# Side-chain changes in a minibinder against a Bacteroidota group 2 family glycosyltransferase

Target glycosyltransferase: MISVCIATYNGEKYIHEQLQSIREQLSEFDEIIISDHGSTDNTIQVIKEINDNRIKILHNNKKSSSKIYSSSHINTSINFENAIKNSKGDYIFLSDQDDIWIHSKVEKMIKKLNEGKTTLVMSNFSVINTNNELIKERFFINNPISNYEITNLIKMPFHGCCIAFRKELLKKVLPFPKNLLLHDNWIGFLAKGHIKYIDEPLILYRRHHNNVSSEKGRSRNPLWYKIYYRIVFYFKYISRLYF

Starting 63-residue minibinder: MDLYEQLKSGDYTAREKAAVLIYALEEYEPYDPDGPDDVRDAFREEFPPEVAERLWRVLFGPD

The two are predicted to dock like this:
Amino acid sequence: MISVCIATYNGEKYIHEQLQSIREQLSEFDEIIISDHGSTDNTIQVIKEINDNRIKILHNNKKSSSKIYSSSHINTSINFENAIKNSKGDYIFLSDQDDIWIHSKVEKMIKKLNEGKTTLVMSNFSVINTNNELIKERFFINNPISNYEITNLIKMPFHGCCIAFRKELLKKVLPFPKNLLLHDNWIGFLAKGHIKYIDEPLILYRRHHNNVSSEKGRSRNPLWYKIYYRIVFYFKYISRLYF
Amino acid sequence: MDLYEQLKSGDYTAREKAAVLIYALEEYEPYDPDGPDDVRDAFREEFPPEVAERLWRVLFGPD
């Protein structure tokens, strides 16, 4: 049984296309858990009009209280936690509201999750624009996940839209720590030693920013903040592993 | 070769190591597909071309 966990907020434009690419790869026994963070547009109406009994809509009113961290990242983590904790599948896929799943995604990721002691799989991805035009065929040149934990802490390589994992991992993953910025890296780090990578694009990641040159540049966050949240993340991670 | 092993074992100056680590923290964000090219340009502004390409390959080059 497969659970697809989707976080939504004002996704009316793309959610129908995203759900169609997911639905066509699922069986009648699989489920799609959508946690909506208070959409004010037609997102919920579009989802309901699909009229698929595998889709379950959760309403999430919880929001970030942190003034230090990015509220959008923390709200995304809260929304994904809400979907994940209500899932029943043996396999859990994460999805954004505005991507497109490539036809073979479910088949290839499930096959890999059934090899040996694998608990988490991550794939490569392509990048498309808002008009579904290809910008980049392969985002990763190499496997972005290192055997060295320090490298992973520096790079933060896990992308939620590209991961699927076995429900056994939830014993380590849930509950999310408070003010979690990067839910995908939280899940990925806790799968340590049981991770496989598929060097094949299995999703089309939609980039909403166009080619405006003013948008090109370095990270908006100061260096001390990037170091700070990594230290906090690593402390929470070590605490979850050993305490 | 992994980032950790390259910086530990290679002949890199302290300035070169710092540059690689700063850009690993700043430029490799999951949501910016142009990031590797921006980092390459940044290295070319700060270092000679052969050094800039070597440092860029530490972060983004083939294994």
């Amino acid at each position: 049984m497969i659970s697809v966990c989707i976080a939504t907020y004002n996704g009316e434009k793309y959610i129908h296309e995203q759900l169609q690419s997911i639905r066509e790869q699922l069986s009648e026994f699989d489920e799609i858990i959508i946690s909506d963070h208070g959409s004010t547009d037609n997102t919920i109406q579009v989802i309901k009009e699909i009229n698929d009994n595998r889709i379950k809509i959760l309403h999430n009113n919880k929001k970030s209280s942190s003034k230090i961290y990015s509220s959008s990242h923390i709200n995304t983590s809260i929304n994904f936690e809400n979907a994940i904790k209500n899932s029943k599948g043996d396999y859990i896929f994460l999805s954004d509201q505005d991507d497109i799943w490539i036809h073979s995604k479910v088949e290839k990721m499930i096959k890999k999750l059934n090899e040996g002691k694998t608990t988490l799989v991550m794939s490569n991805f392509s990048v498309i624009n808002t008009n579904n035009e290809l910008i980049k065929e392969r985002f990763f040149i190499n496997n972005p996940i290192s055997n060295y934990e320090i490298t992973n802490l520096i790079k933060m390589p896990f992308h939620g839209c590209c991961i699927a994992f076995r429900k056994e991992l939830l014993k380590k993953v849930l509950p999310f720590p408070k003010n979690l910025l990067l839910h995908d890296n939280w899940i990925g780090f806790l799968a340590k030693g049981h991770i496989k990578y598929i060097d094949e694009p299995l999703i089309l990641y939609r980039r909403h920013h166009n080619n405006v040159s003013s948008e090109k540049g370095r990270s908006r966050n100061p260096l001390w903040y990037k170091i700070y949240y990594r230290i906090v993340f690593y402390f929470k991670y070590i605490s979850r592993l050993y305490f | 070769m992994d980032l950790y092993e390259q910086l530990k074992s290679g002949d890199y100056t302290a300035r070169e190591k710092a540059a690689v680590l700063i850009y690993a923290l700043e430029e490799y964000e999951p949501y910016d597909p142009d990031g590797p090219d921006d980092v390459r340009d940044a290295f070319r502004e700060e270092f000679p071309p052969e050094v800039a390409e070597r440092l860029w390959r530490v972060l983004f080059g083939p294994d």

The binder's first helix lay against target Tyr148 and Ile150, and its second against Ile154, Arg218 and Arg230. The following loop reached target Val127, His159, Tyr205 and Arg207, while the C-terminus met Asn142. All structures and binding effects described here were computed, and none was tested experimentally. Each candidate was compared with the parent sequence, the best design up to that point.

## 1. Glu5 and Asp63

Changing glutamate 5 to asparagine and aspartate 63 to threonine reduced predicted binding. Glu5, in the first helix, had packed against and hydrogen-bonded to target Tyr148, while the terminal Asp63 met target Asn142. The candidate could not be placed reliably, and the effects of removing the two carboxylates could not be separated.

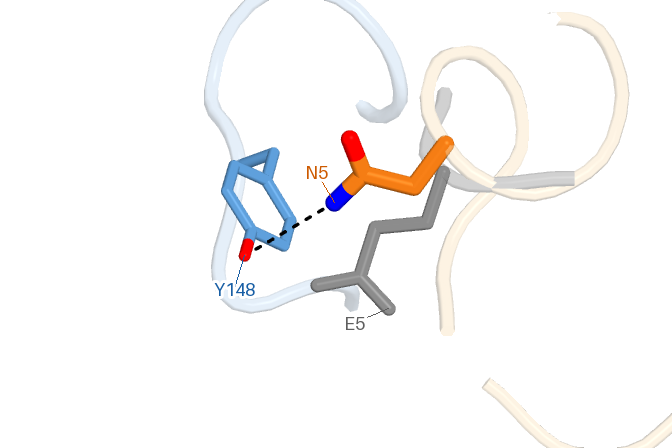
Glutamate 5 to asparagine beside target Tyr148, with the old side chain gray, the new one orange and target residues blue. The close-ups each come from a single predicted structure, whose polar contacts are dashed; the text goes by what most predictions agree on, which may be fewer bonds.

## 2. Glu5

With glutamate 5 changed to tyrosine, predicted affinity fell. The binding geometry was uncertain, but both replacements tried here were neutral, suggesting that a long, acidic hydrogen-bond acceptor suited target Tyr148.

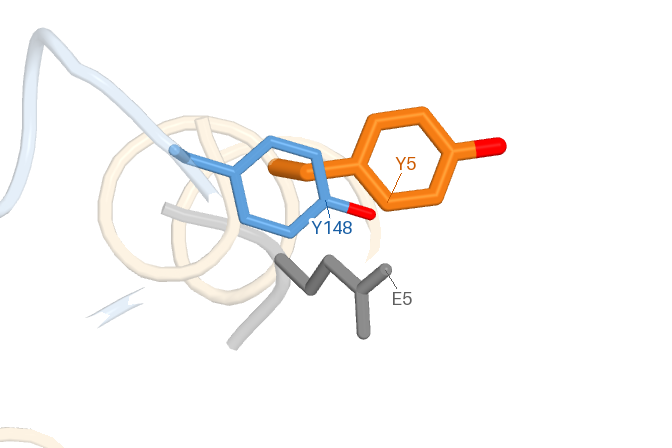
Glutamate 5 to tyrosine beside target Tyr148.

## 3. Pro30 and Asp38

Proline 30 to leucine, together with aspartate 38 to serine, gave a predicted loss. Pro30 had rested on target His159, whereas Asp38, in the third helix, only grazed target Lys216 and Gly217. No dependable complex emerged. Losing proline may have loosened the loop, although that change was not isolated.

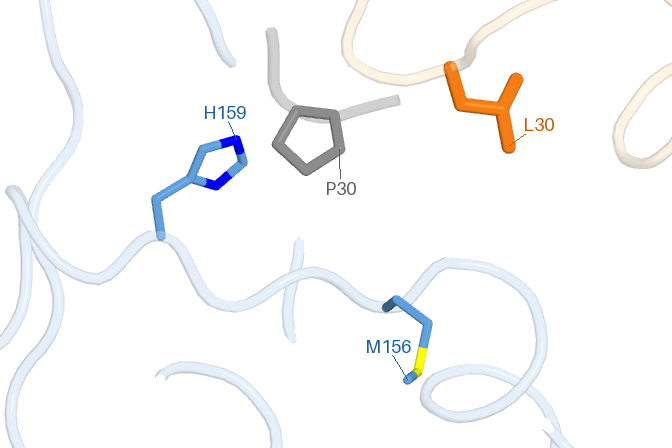
Proline 30 to leucine near target Met156 and His159, with the candidate overlaid on the parent's pose.

## 4. Pro33 and Asp38

Predicted affinity increased when proline 33 was changed to isoleucine and aspartate 38 to arginine. Pro33 had contacted target Val127, Lys136 and Arg207. Ile33 gave up Lys136 but reached Phe125, Phe139 and Tyr205, a largely aromatic patch suited to a branched hydrocarbon. Arg38 lay near target Arg220, a potentially repulsive pairing, and binder Pro30 moved from target His159 to Leu182. Better nonpolar packing was a plausible explanation, though neither change was tested alone. Both were carried forward.

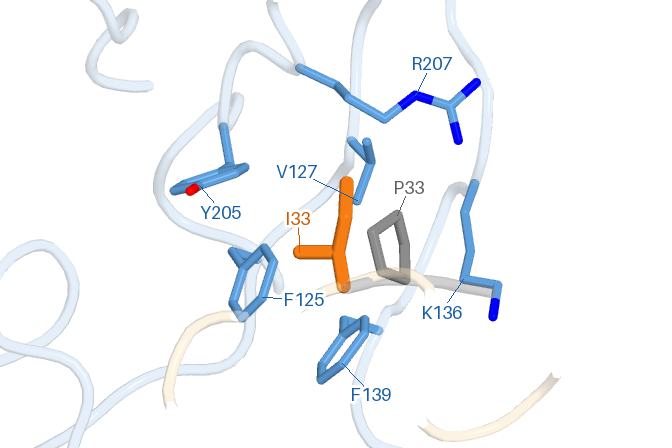
Proline 33 to isoleucine among target Phe125, Val127, Lys136, Phe139, Tyr205 and Arg207.

## 5. Pro36 and Arg38

The combination of proline 36 to valine and arginine 38 to tyrosine was computed to be unfavorable. Pro36, in the third helix, had packed against target Phe139, but neither new residue held a lasting contact. The binder shifted, and its Leu25 and Glu29 lost their bonds to target Lys226. These losses may have outweighed any relief of repulsion from target Arg220.

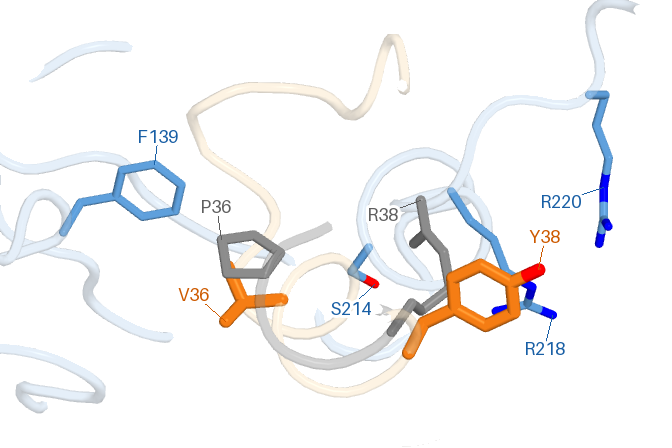
Arginine 38 to tyrosine and proline 36 to valine, with target Phe139, Ser214, Arg218 and Arg220.

## 6. Tyr31, Asp32, Leu59 and Asp63

Tyrosine 31 to glutamate, aspartate 32 to serine, leucine 59 to alanine and aspartate 63 to threonine together produced a large predicted loss. In the parent sequence, Tyr31 packed on target Leu182 and hydrogen-bonded to Asp184, while its loop neighbor Asp32 had no stable partner. The Leu59 backbone bonded to target Lys155, and Asp63 to target Asn142. With the candidate's placement unresolved, no single change could be blamed.

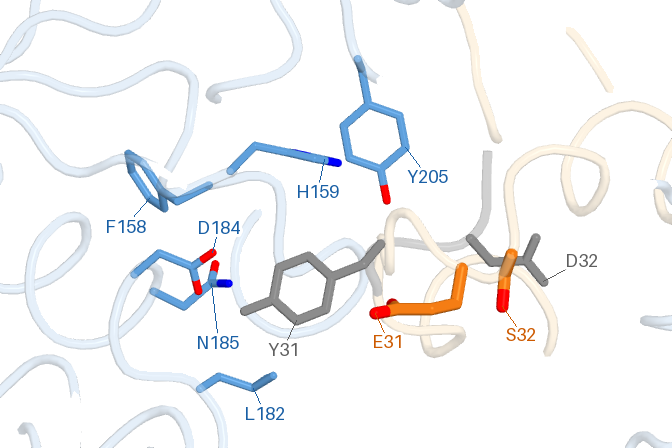
Tyrosine 31 to glutamate and aspartate 32 to serine near target Leu182, Asp184 and Tyr205, with the candidate overlaid on the parent's pose.

## 7. Tyr31 and Ile33

Changing tyrosine 31 to glycine and isoleucine 33 to proline sharply lowered predicted affinity. The complex could not be modeled with confidence. Removing the ring that met target Leu182, along with the branched chain in the aromatic patch, probably left the loop too little packing surface.

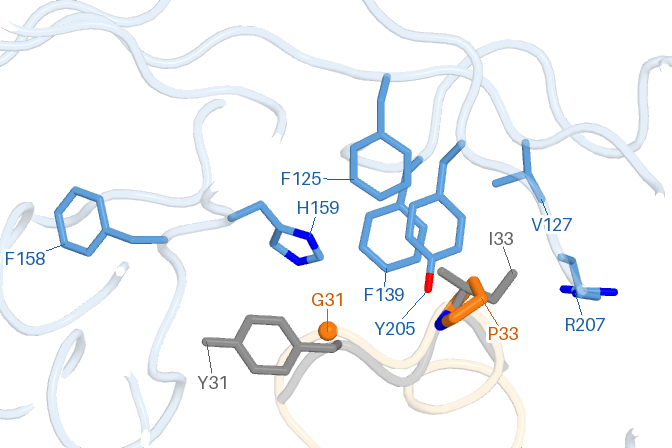
Isoleucine 33 to proline and tyrosine 31 to glycine, with target Phe125, Val127, Phe139, His159 and Tyr205.

## 8. Glu27 and Ile33

Glutamate 27 to glutamine with isoleucine 33 to valine left predicted binding essentially unchanged. At the end of the second helix, Gln27 only brushed target Lys226, as Glu27 had. Val33 kept all of isoleucine's partners, suggesting that the patch accepted either branched side chain. The parent sequence was retained.

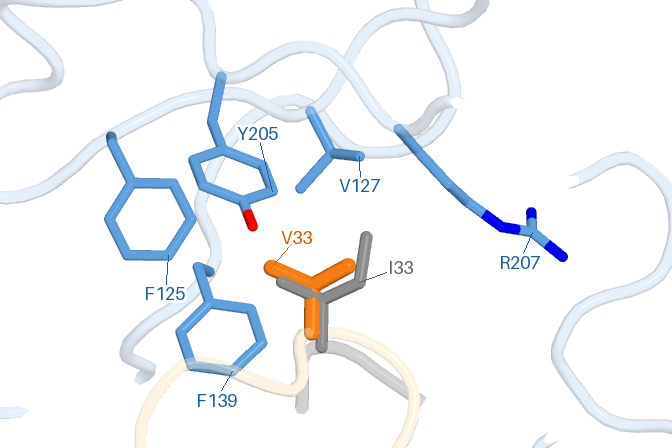
Isoleucine 33 to valine among target Phe125, Val127, Phe139, Tyr205 and Arg207.

## 9. Pro30 and Ile33

Predicted affinity decreased with proline 30 to serine and isoleucine 33 to tryptophan. Ser30 lost proline's contact with target Leu182. Trp33 left the aromatic patch and lay against target Ile135 and Arg207, perhaps because its indole was too bulky. Binder Leu25 and Glu29 also lost their bonds to target Lys226.

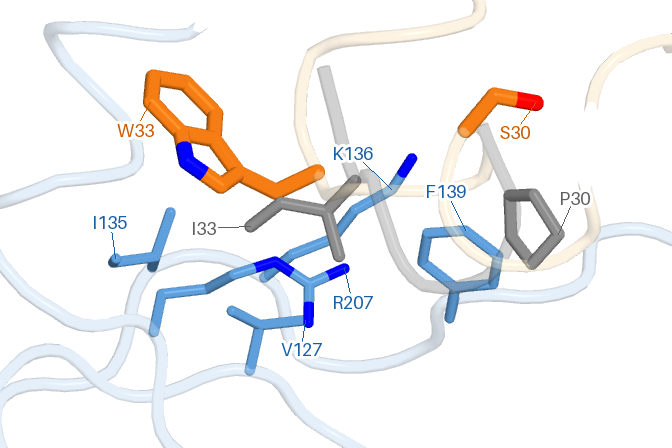
Isoleucine 33 to tryptophan and proline 30 to serine near target Val127, Ile135, Phe139 and Arg207, with the parent overlaid on the new pose.

## 10. Glu27, Glu29, Tyr31 and Val51

Glutamate 27 to alanine, glutamate 29 to aspartate, tyrosine 31 to glutamate and valine 51 to leucine together produced a large predicted gain. Position 27 remained peripheral, and position 51, in the fourth helix, had no steady target contact before or after. Asp29 gave up glutamate's salt bridge with target Lys226 and lay loosely by Arg220 and Asn221. Glu31 packed on target His73 instead of Leu182 and Asp184.

Meanwhile, the unchanged binder Tyr28 gained packing on target Met156 and Leu182 and a backbone hydrogen bond to Lys226. The benefit may therefore have come from reseating the loop. Glu31 had also appeared in candidate 6, so its presence alone did not ensure a predicted gain. All four changes were carried forward.

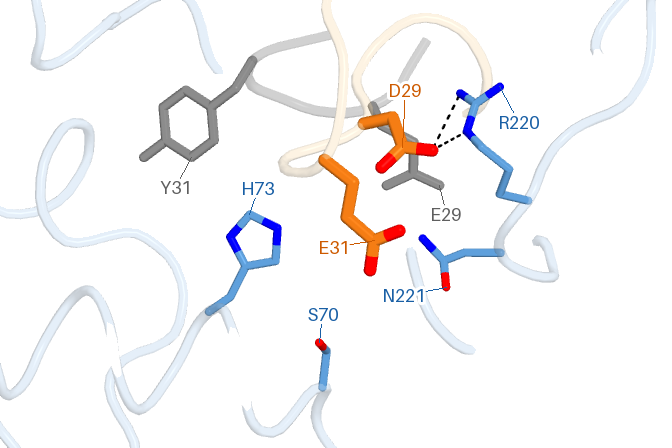
Tyrosine 31 to glutamate and glutamate 29 to aspartate near target Ser70, His73, Arg220 and Asn221, with the parent overlaid on the new pose.

## 11. Tyr28 and Phe60

Predicted binding was reduced by tyrosine 28 to phenylalanine combined with phenylalanine 60 to leucine. Tyr28 had nestled against target Met156, Leu182 and Tyr229, whereas Phe28 packed on Lys155 and its backbone bond moved from Lys226 to Arg230. In the fourth helix, Leu60 replaced a glancing contact with target Ile141 by a backbone bond to Lys155. The tyrosine hydroxyl may have helped orient the ring, but the paired change left this unproven.

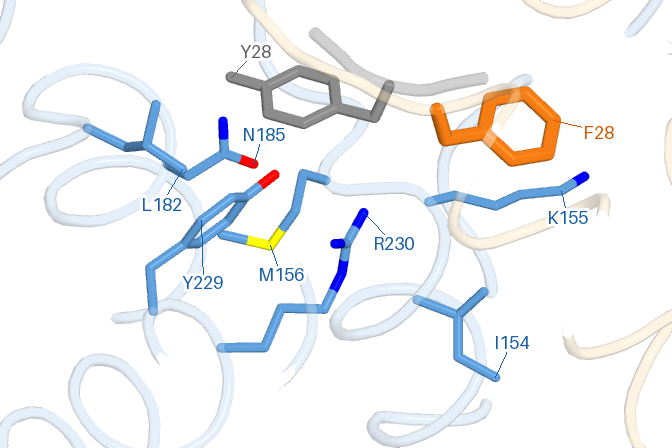
Tyrosine 28 to phenylalanine, with target Lys155, Met156, Leu182, Tyr229 and Arg230.

## 12. Tyr4

With tyrosine 4 changed to phenylalanine, predicted affinity rose. This first-helix ring moved from target Tyr148 onto Ile150 and Ile154, an aliphatic surface that probably suited a ring without a hydroxyl. Farther away, binder Asp29 formed hydrogen bonds to target Ser219 and Asn221 and a salt bridge with Lys226. The candidate became the parent sequence.

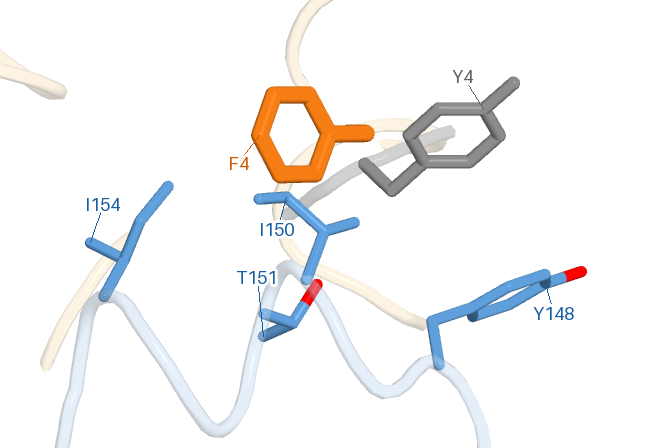
Tyrosine 4 to phenylalanine beside target Tyr148, Ile150, Thr151 and Ile154.

## 13. Asp2, Phe4, Glu31 and Leu59

Aspartate 2 to threonine, phenylalanine 4 to arginine, glutamate 31 to glutamine and leucine 59 to isoleucine were together computed to be strongly unfavorable. In the parent sequence, Asp2 hydrogen-bonded to target Ser146 and Thr151, Glu31 to target Thr76, and the Leu59 backbone to target Lys155. Arginine was a plausible mismatch for the isoleucines beneath Phe4, but no reliable structure was obtained and the cause remained open.

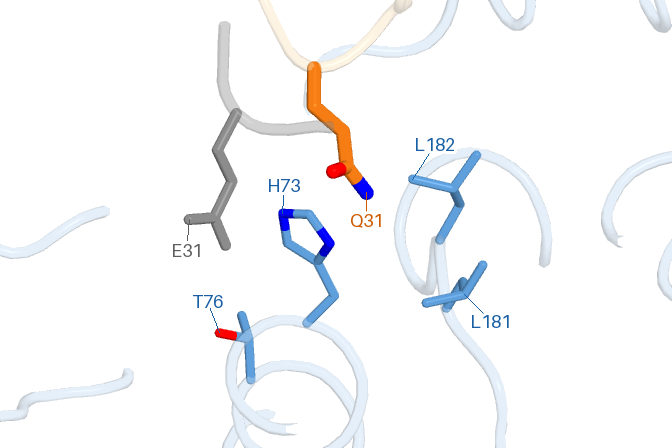
Glutamate 31 to glutamine near target His73, Thr76, Leu181 and Leu182.

## 14. Arg38

Changing arginine 38 to tryptophan caused a steep fall in predicted affinity. Although near the positive target Lys226, Arg38 had by now hydrogen-bonded to the backbone of target Arg218 and packed along Arg218 and Ser219. Trp38 kept only the Arg218 packing, suggesting that the rigid indole could not replace a long, flexible donor. Binder Glu31 also switched from target Thr76 to His73, and Asp63 lost its bond to target Asn142.

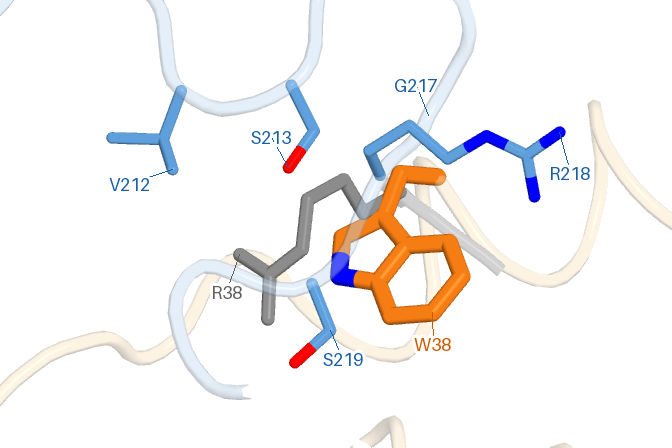
Arginine 38 to tryptophan beside target Gly217, Arg218 and Ser219.

## 15. Arg38

Arginine 38 to tyrosine, this time alone, gave a predicted loss. Tyr38 packed along the target loop from Lys216 to Ser219 but lacked the backbone hydrogen bond. Binder Asp29 also lost its salt bridge to target Lys226, and Glu31 its bond to target Thr76. Broader packing apparently did not make up for the missing polar contacts.

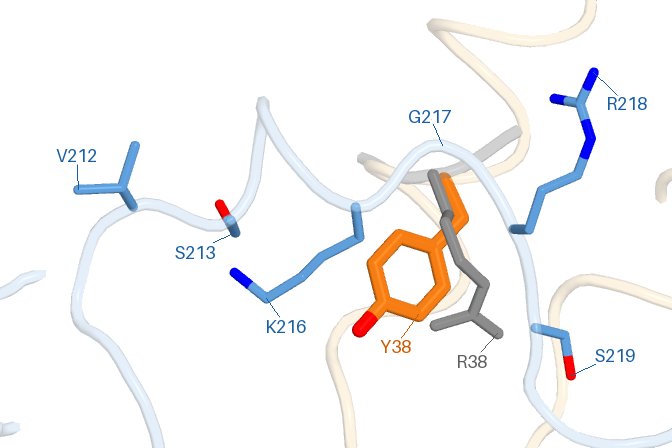
Arginine 38 to tyrosine beside target Lys216, Gly217, Arg218 and Ser219.

## What the predictions favored

The best design was candidate 12, which included the changes from candidates 4 and 10. Its interface was modeled confidently, and its predicted binding was much improved over the start.

Final sequence: MDLFEQLKSGDYTAREKAAVLIYALEAYDPEDIDGPDRVRDAFREEFPPELAERLWRVLFGPD

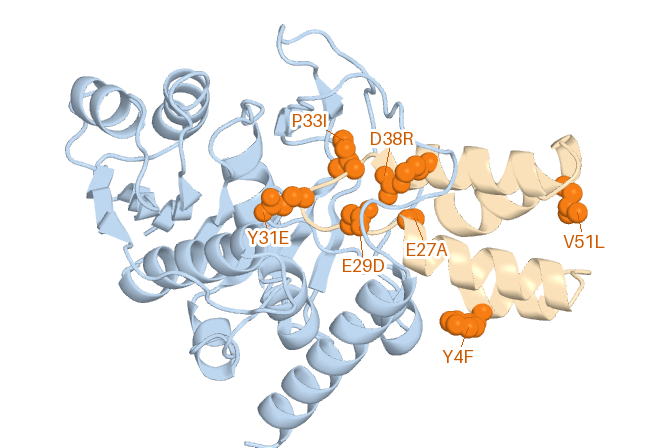
The final complex, with the target pale blue, the binder pale orange and side chains that differ from the start as orange spheres.

The predictions favored nonpolar packing at separate patches: phenylalanine at binder position 4 against target Ile150 and Ile154, and isoleucine or valine at 33 against target Phe125, Val127, Phe139 and Tyr205. Binder Tyr28 and Pro30 both rested on target Leu182, although neither was varied alone.

Polar contacts surrounded these patches. Single changes supported keeping binder Glu5 at target Tyr148 and Arg38 at the target Arg218 backbone, despite nearby positive charge. The favored model also paired acidic binder residues with the target, without isolating their contributions: Asp2 with Ser146 and Thr151, Asp29 with Lys226, Glu31 with Thr76, Asp34 with Arg207 and Asp63 with Asn142.

The predictions argued against tyrosine or tryptophan at binder position 38 and tyrosine at 5. Less certainly, because other changes accompanied them, they disfavored a positive charge at 4, tryptophan or proline at 33, and replacement of Tyr28 or Pro30.